Side-chain swaps in a nanobody against a Rhodococcus SnoaL-like protein

The target was a SnoaL-like domain protein from Rhodococcus, possibly one domain of a longer chain. The site was a mostly helical surface with adjoining loops.

Target sequence: MSAEQNIEITKKGYAAFSAGDAEAAMEALADDIEWIIPGDSAVSGSYHGKAEVGGLWMKMAEKALATSPQHFLGDDERVVVLTHVTAGGEGWDSADVMTFRDGKVVKIQTAGDTAKFEKVFGSR

Starting nanobody: QVQLQESGGGLVQAGGSLRLSCAASGSYFFLYRFDWDRQAPGKQRELVATILPDGDTNYADSVKGRFTISRDNAKNTVYLQMNSLKPEDTAVYYCNARDVLYGRGRKGYWGQGTQVTVSS

Computed backbone of the complex, before any changes:
Amino acid sequence: MSAEQNIEITKKGYAAFSAGDAEAAMEALADDIEWIIPGDSAVSGSYHGKAEVGGLWMKMAEKALATSPQHFLGDDERVVVLTHVTAGGEGWDSADVMTFRDGKVVKIQTAGDTAKFEKVFGSR
Amino acid sequence: QVQLQESGGGLVQAGGSLRLSCAASGSYFFLYRFDWDRQAPGKQRELVATILPDGDTNYADSVKGRFTISRDNAKNTVYLQMNSLKPEDTAVYYCNARDVLYGRGRKGYWGQGTQVTVSS
């Protein structure tokens, strides 16, 4: 898949997430997705498979998490999304590093403000 | 798209038990929060129990300790075990499914309901 194709898939996923369409947002993810959230907050850790990612999204939705993607950068294997995030009355900048396989996202490494994660979602 | 069908209602004596089932069709059952709601004649619909995709549950105070919600992802089915039934539990019971992002303006899916009648 080309960088342009991977970026387009990523844009559709973010748009579906923002529209509250979890089924459409899940279409970009591989069944063996791994999503890594850094830090020591209640949402920090590794999420394996679409069911665990769905649980993460529920916790995000409970705090009204919204993302505003500003830049999509990528190649034939990865897309990095630079985004502004709001949740629980807080705001911060974040990056999501997405690894692609055959037009599906197999890994997401979030790089964000771990102090804000703890403030919004609580300690582990 | 999710279609829901409730079953297991009926007539039971006070102190008895019933198990309601909610069969869900469609893809992505694991993405859904499921609620059981009930509505008695002349009253507003009330939330009875919730089960989240991760298995966490929540209950209305009026049913805590008597009712148990559960899910079987292999069978795409949600259950409500109702024990120690009281006449006040008489209502039509509805299954409701909402995906994990439902609070962003999406509405849930409802079943047609199943009648539970508890006699004294």
């Amino acid at each position: 898949m080309s960088a342009e194709q991977n970026i387009e898939i990523t844009k559709k996923g973010y748009a579906a997430f923002s529209a509250g369409d979890a089924e459409a947002a899940m279409e970009a993810l591989a069944d063996d997705i791994e999503w890594i959230i850094p830090g020591d907050s209640a949402v920090s850790g590794s999420y394996h498979g679409k069911a665990e990612v769905g649980g993460l999204w529920m916790k995000m939705a409970e705090k009204a998490l919204a993302t505003s993607p500003q830049h999509f950068l990528g190649d034939d294997e990865r897309v990095v999304v630079l985004t502004h995030v709001t949740a629980g009355g807080e705001g911060w900048d974040s990056a999501d590093v997405m690894t692609f396989r055959d037009g599906k996202v197999v890994k997401i490494q979030t790089a964000g403000d771990t102090a804000k994660f703890e403030k919004v979602f609580g300690s582990r | 798209q999710v279609q829901l069908q409730e079953s297991g209602g009926g007539l039971v004596q006070a102190g008895g038990s019933l198990r309601l089932s909610c069969a869900a069709s469609g893809s992505y059952f694991f993405l859904y929060r499921f609620d059981w709601d009930r509505q008695a004649p002349g009253k507003q619909r009330e939330l009875v129990a919730t089960i989240l995709p991760d298995g966490d549950t929540n209950y209305a105070d009026s049913v805590k300790g008597r009712f148990t919600i559960s899910r079987d992802n292999a069978k795409n089915t949600v259950y409500l075990q109702m024990n120690s039934l009281k006449p006040e539990d008489t209502a039509v019971y509805y299954c409701n499914a909402r995906d994990v992002l439902y609070g962003r303006g999406r509405k849930g899916y409802w079943g047609q309901g199943t009648q539970v009648t508890v006699s004294s």

Numbering ran sequentially along each chain, not by an antibody scheme. All structures and changes in binding were predicted, and none was measured. Each mutant was made from the best design so far, the working design, and compared with it. The starting nanobody had no reliable placement on the target.

I'd call Y28I + L101I a loser for predicted binding. It removed an aromatic ring from CDR1 and moved a side-chain branch closer to the backbone in CDR3. Neither version settled on the target, so contacts could not explain the drop.

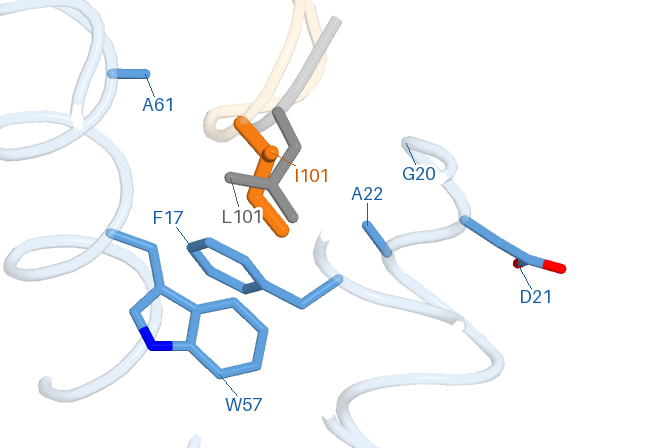
L101I near target F17, A22 and W57, with the old side chain gray, the new one orange and target residues blue. Dashes in these pictures mark polar contacts in a single prediction; some don't hold up in repeat predictions, and the text doesn't count them.

With L31Q + Y32F, modelled binding came out weaker than for the working design. One CDR1 position became polar and its neighbour lost a hydroxyl. Again there was no dependable complex to interpret.

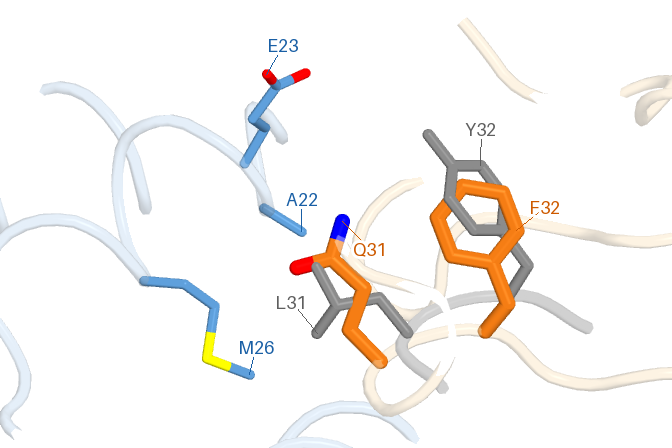
L31Q + Y32F beside target A22, E23 and M26.

Scoring of V100I + G103Y + R104L + R106K placed its predicted binding above the working design, and a credible complex appeared. In CDR3, I100 lay against target G54 and W57, Y103 against target A61, and L104 against target F17, while K106 grazed target A19, G20 and D21. A more hydrophobic loop plausibly suited this nonpolar patch, though no single swap could take the credit. All four were carried forward.

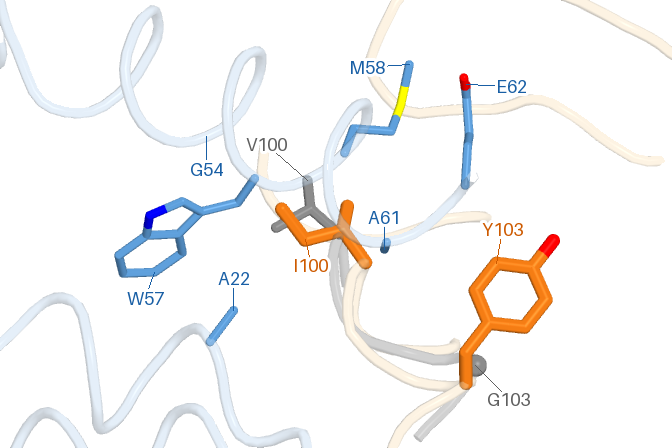
V100I and G103Y near target G54, W57, M58 and A61.

Taken together, L31V + L52F + I100V + L104F was predicted to bind far less tightly. Binder L31 had rested on target A22, E23 and M26, L52 in CDR2 had brushed target M58, and I100 and L104 had met the target's aromatic rings. Shortening two side chains and enlarging two may have spoiled the fit, which could no longer be modelled reliably.

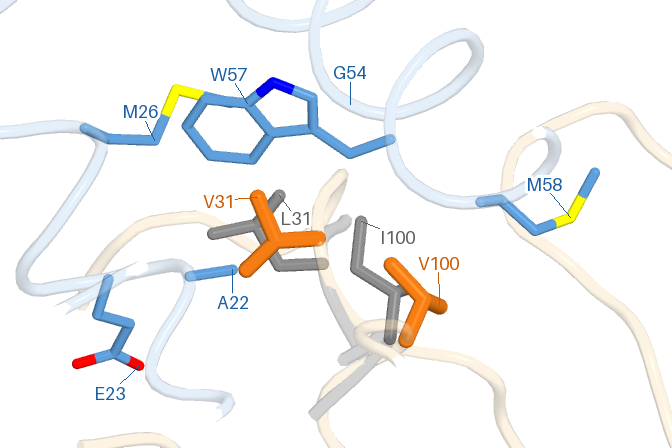
I100V and L31V with target A22, M26, G54 and W57.

According to the structural model, I100V + Y103G + L104R + G108D left binding about unchanged. Binder V100 met target M58 instead of G54 and W57, while G103, R104 and D108 made no lasting contact. A backbone hydrogen bond between binder Q1 and target E23 also went. The contacts did not explain the tie, which showed that I100, Y103 and L104 were dispensable in this combination. The mutant was not kept.

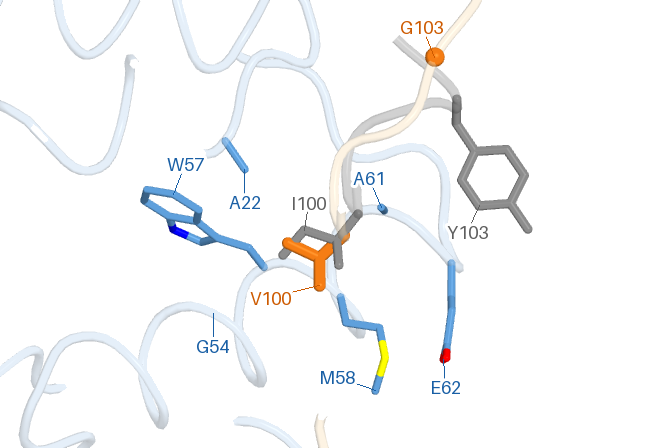
I100V and Y103G near target W57, M58 and A61.

My comment on Y32W + K106Y was that it seemed to hurt predicted binding badly. Binder Y32 had only skimmed target E23, and K106 the target loop from A19 to D21, yet the complex became uncertain. Larger rings may not have fitted, and the lost lysine charge may have mattered near acidic D21.

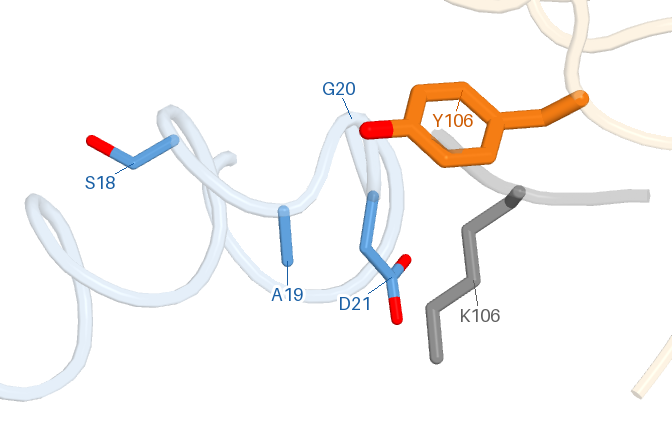
K106Y beside target A19, G20 and D21.

I'd call P53L + D99K + L101M + G105W a heavy loser for modelled binding, with no trustworthy placement left. Binder P53 had leaned on target M58, L101 had nestled among target F17, G20, A22 and W57, and G105 had lightly touched target A19 and G20. Binder D99 had hydrogen-bonded to the backbone of target A22, despite the like charge of target D21 nearby. Lysine would relieve that repulsion but could not accept such a bond, one of several possible costs.

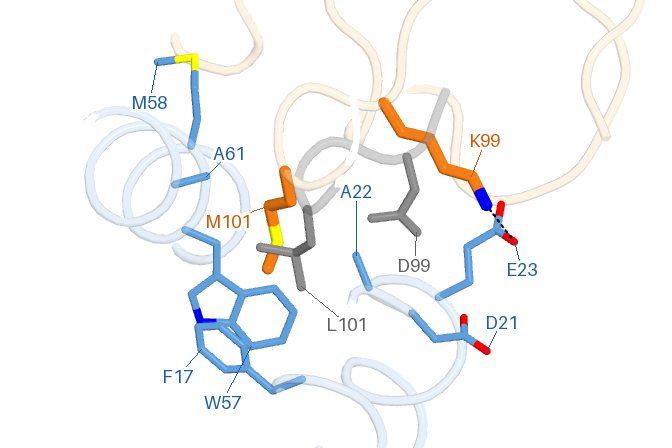
L101M and D99K near target F17, D21, A22 and W57.

With F30L + G105N, predicted binding came out about equal to the working design. Binder L30 kept the ring's contact with target K50 but not A51, and N105 gained a hydrogen bond to the backbone of target G20. The nanobody shifted: its R33 and I100 reached target M58, while its Y28 left target M26 and E27. Gains and losses perhaps cancelled, and neither swap was kept.

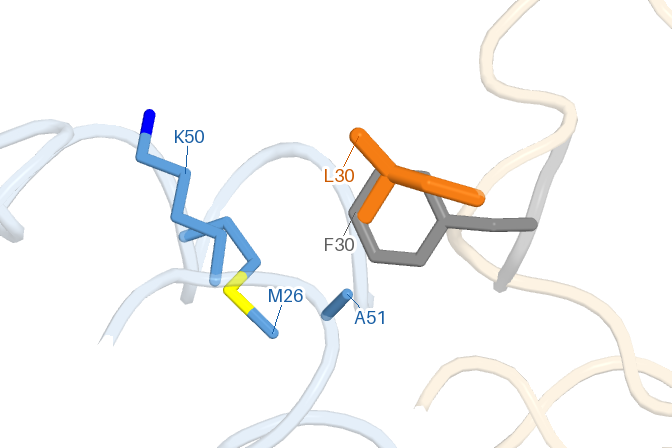
F30L beside target M26, K50 and A51.

Scoring of Y32I + K106W put its expected binding far below the working design. The light contacts with target E23 and A19 to D21 gave way to an unresolved placement. Since 32 and 106 had again changed together, their effects could not be separated.

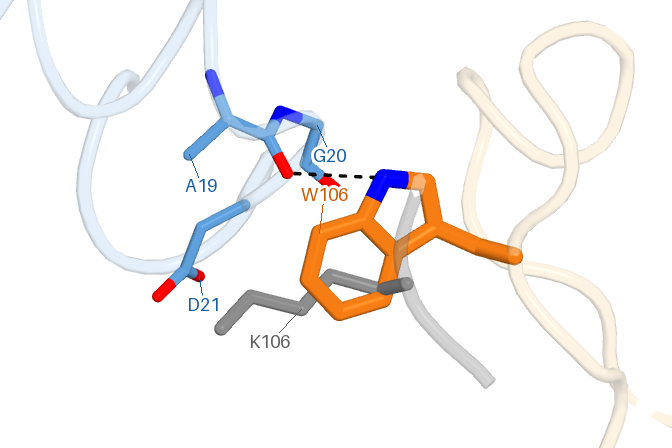
K106W beside target A19, G20 and D21.

Taken as a pair, D56N + G108D was predicted to bind far more tightly. Neither position, in CDR2 and CDR3 respectively, touched the target steadily before or after. Binder I100 added a contact with target M58, and the Q1 bond to target E23 disappeared. These small changes did not explain so large a gain, which may have come from loop shape or the relocated negative charge. Both swaps joined the working design.

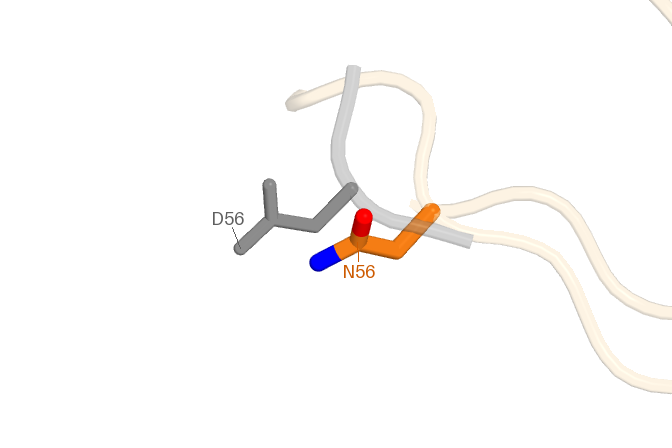
D56N, with no target residue close enough to be drawn.

According to the model, L31S + G105W decreased binding sharply and left the placement in doubt. Serine would offer little of the surface that binder L31 had laid across target A22, E23 and M26. Tryptophan at 105 could also have crowded target A19 and G20, where glycine had just made contact.

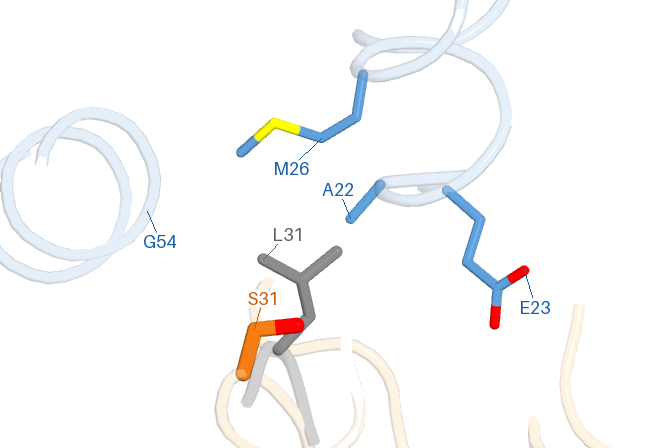
L31S near target A22, E23 and M26, with the mutant laid onto the earlier design's pose.

My note on Y32I + L104V was that it seemed very damaging to predicted binding. In the working design, Y32 now hydrogen-bonded to target E23, and L104 covered target F17 and S18. Isoleucine could not make that bond and valine had less reach, either of which might explain why no convincing complex formed.

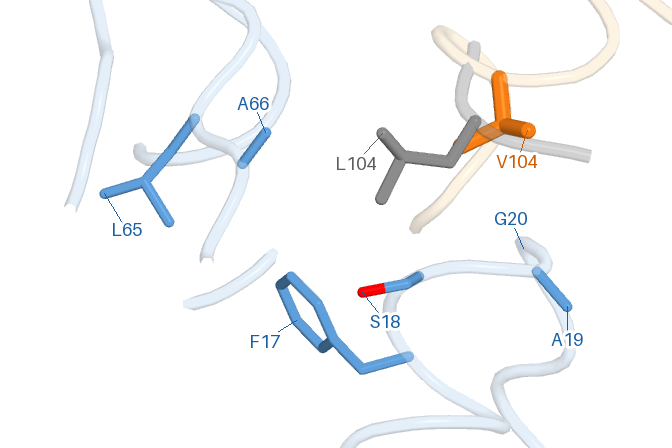
L104V near target F17, S18 and L65.

I'd call L101T + L104F a loser by a wide margin for computed binding. Binder T101 only grazed target G20, giving up leucine's contacts with target F17, A22 and W57, while F104 lay along target S18 to G20, away from F17. The nanobody moved, gaining a salt bridge from its R33 to target E62 but pulling its Y28 off target M26 and E27. The salt bridge apparently could not repay the lost packing.

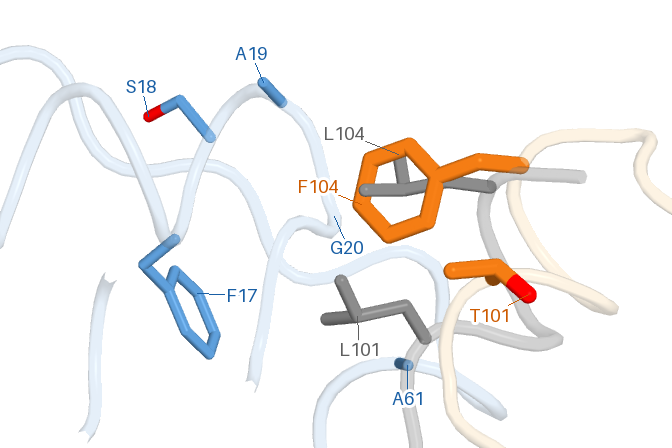
L104F and L101T near target F17, S18 and G20, with the old binder laid onto the new pose.

With Y28K + Y32H + L101V + Y103F, modelled binding came out much weaker, and the placement was unreliable. Binder Y28 had hydrogen-bonded to target E27 and K50, Y32 to target E23, and Y103 to the backbone of target L65. Removing three tyrosine hydroxyls while shortening L101 beside target F17 and W57 probably disturbed several anchors at once.

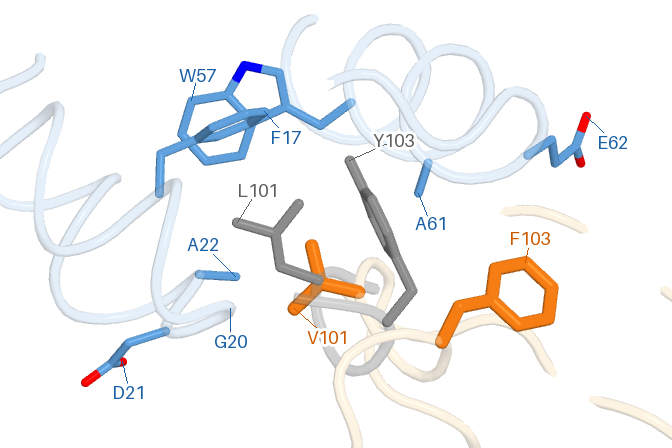
L101V and Y103F near target F17, W57 and A61.

Scoring of Y28R + Y103M placed its predicted binding far below the working design. Binder R28 formed a salt bridge with target E23, but sat near the like charge of target K50 and lost tyrosine's hydrogen bonds and its contact with target M26. Binder M103 retained target A61 but lost A64 and L65. The tyrosines, combining a broad ring with a hydroxyl, seemed better matched to these mixed surfaces.

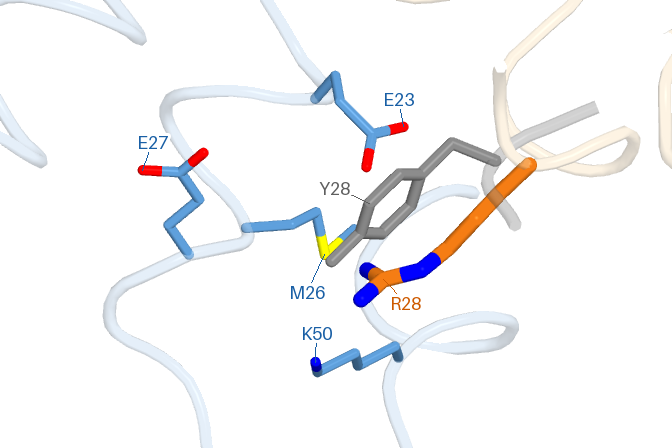
Y28R among target E23, M26, E27 and K50.

Taken together, R33T + L52T was expected to bind more tightly. Neither the CDR1 nor the CDR2 position held a steady target contact before or after. Elsewhere, binder D99 came against target D21, and binder K107 against target G20 and D21. The smaller threonines may have let CDR3 settle closer. Both were carried forward.

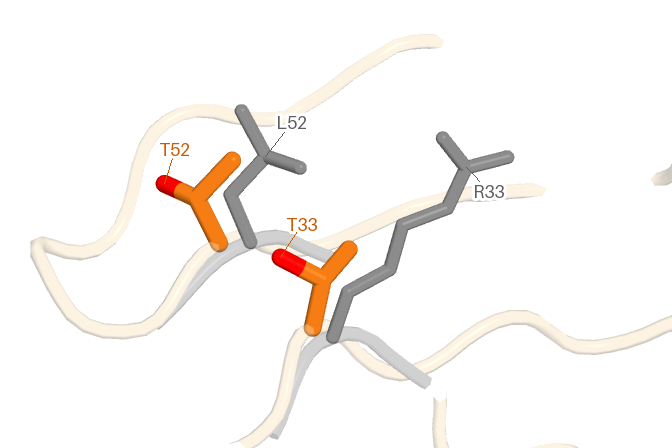
L52T + R33T, with no target residue near enough to be drawn.

According to the structural model, L31K + Y103M greatly decreased binding, leaving no well-defined complex. Lysine put a charge where binder L31 had covered target A22, E23 and M26, and acidic E23 evidently offered no rescue. Methionine lacked the ring and hydroxyl with which binder Y103 had engaged target A61, A64 and L65.

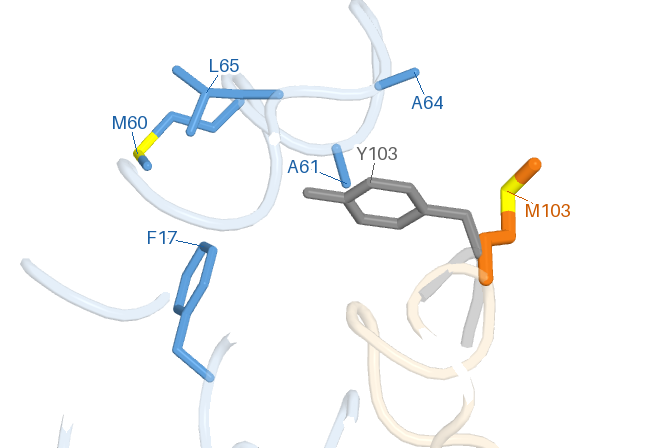
Y103M near target A61, A64 and L65, with the mutant laid onto the earlier design's pose.

The best design overall carried R33T + L52T + D56N + V100I + G103Y + R104L + R106K + G108D. It had a confidently modelled interface and was predicted to bind far better than the start.

Final nanobody: QVQLQESGGGLVQAGGSLRLSCAASGSYFFLYTFDWDRQAPGKQRELVATITPDGNTNYADSVKGRFTISRDNAKNTVYLQMNSLKPEDTAVYYCNARDILYYLGKKDYWGQGTQVTVSS

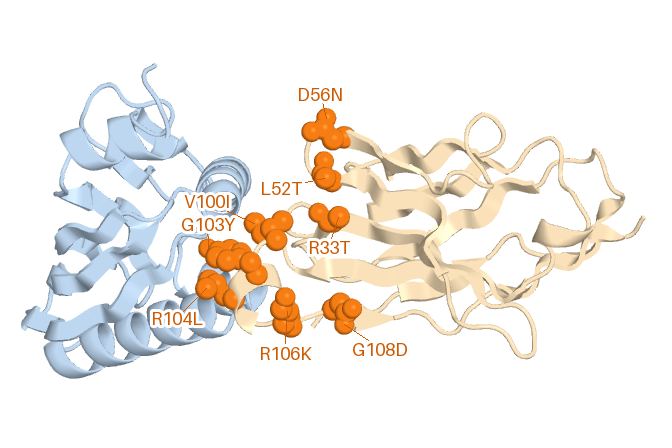
The whole final complex, with the target pale blue, the binder pale orange and side chains that differ from the start as orange spheres.

The predictions favored a hydrophobic CDR3 over the target's nonpolar patch: L101 between target F17 and W57, I100 against target G54, W57 and M58, L104 on target F17, and Y103 reaching target A61 to L65. The last three were replaceable in one combination. Binder D99 supplied a hydrogen bond to the target A22 backbone, with K107 beside target D21 and with P53 and D54 against target M58. In CDR1, the models favored leucine at 31 over target A22 and M26, a nonpolar side chain at 30 by target K50, and tyrosines at 28 and 32 bonding to target E27, K50 and E23.

Every mutant that replaced binder Y28, L31, Y32 or L101 was predicted to bind worse, as was every one with a large ring at 105 or 106, although these swaps always came with others. New salt bridges did not appear to compensate for lost packing. The predictions also favored threonines at 33 and 52 and the N56 and D108 pair, all outside direct contact with the target.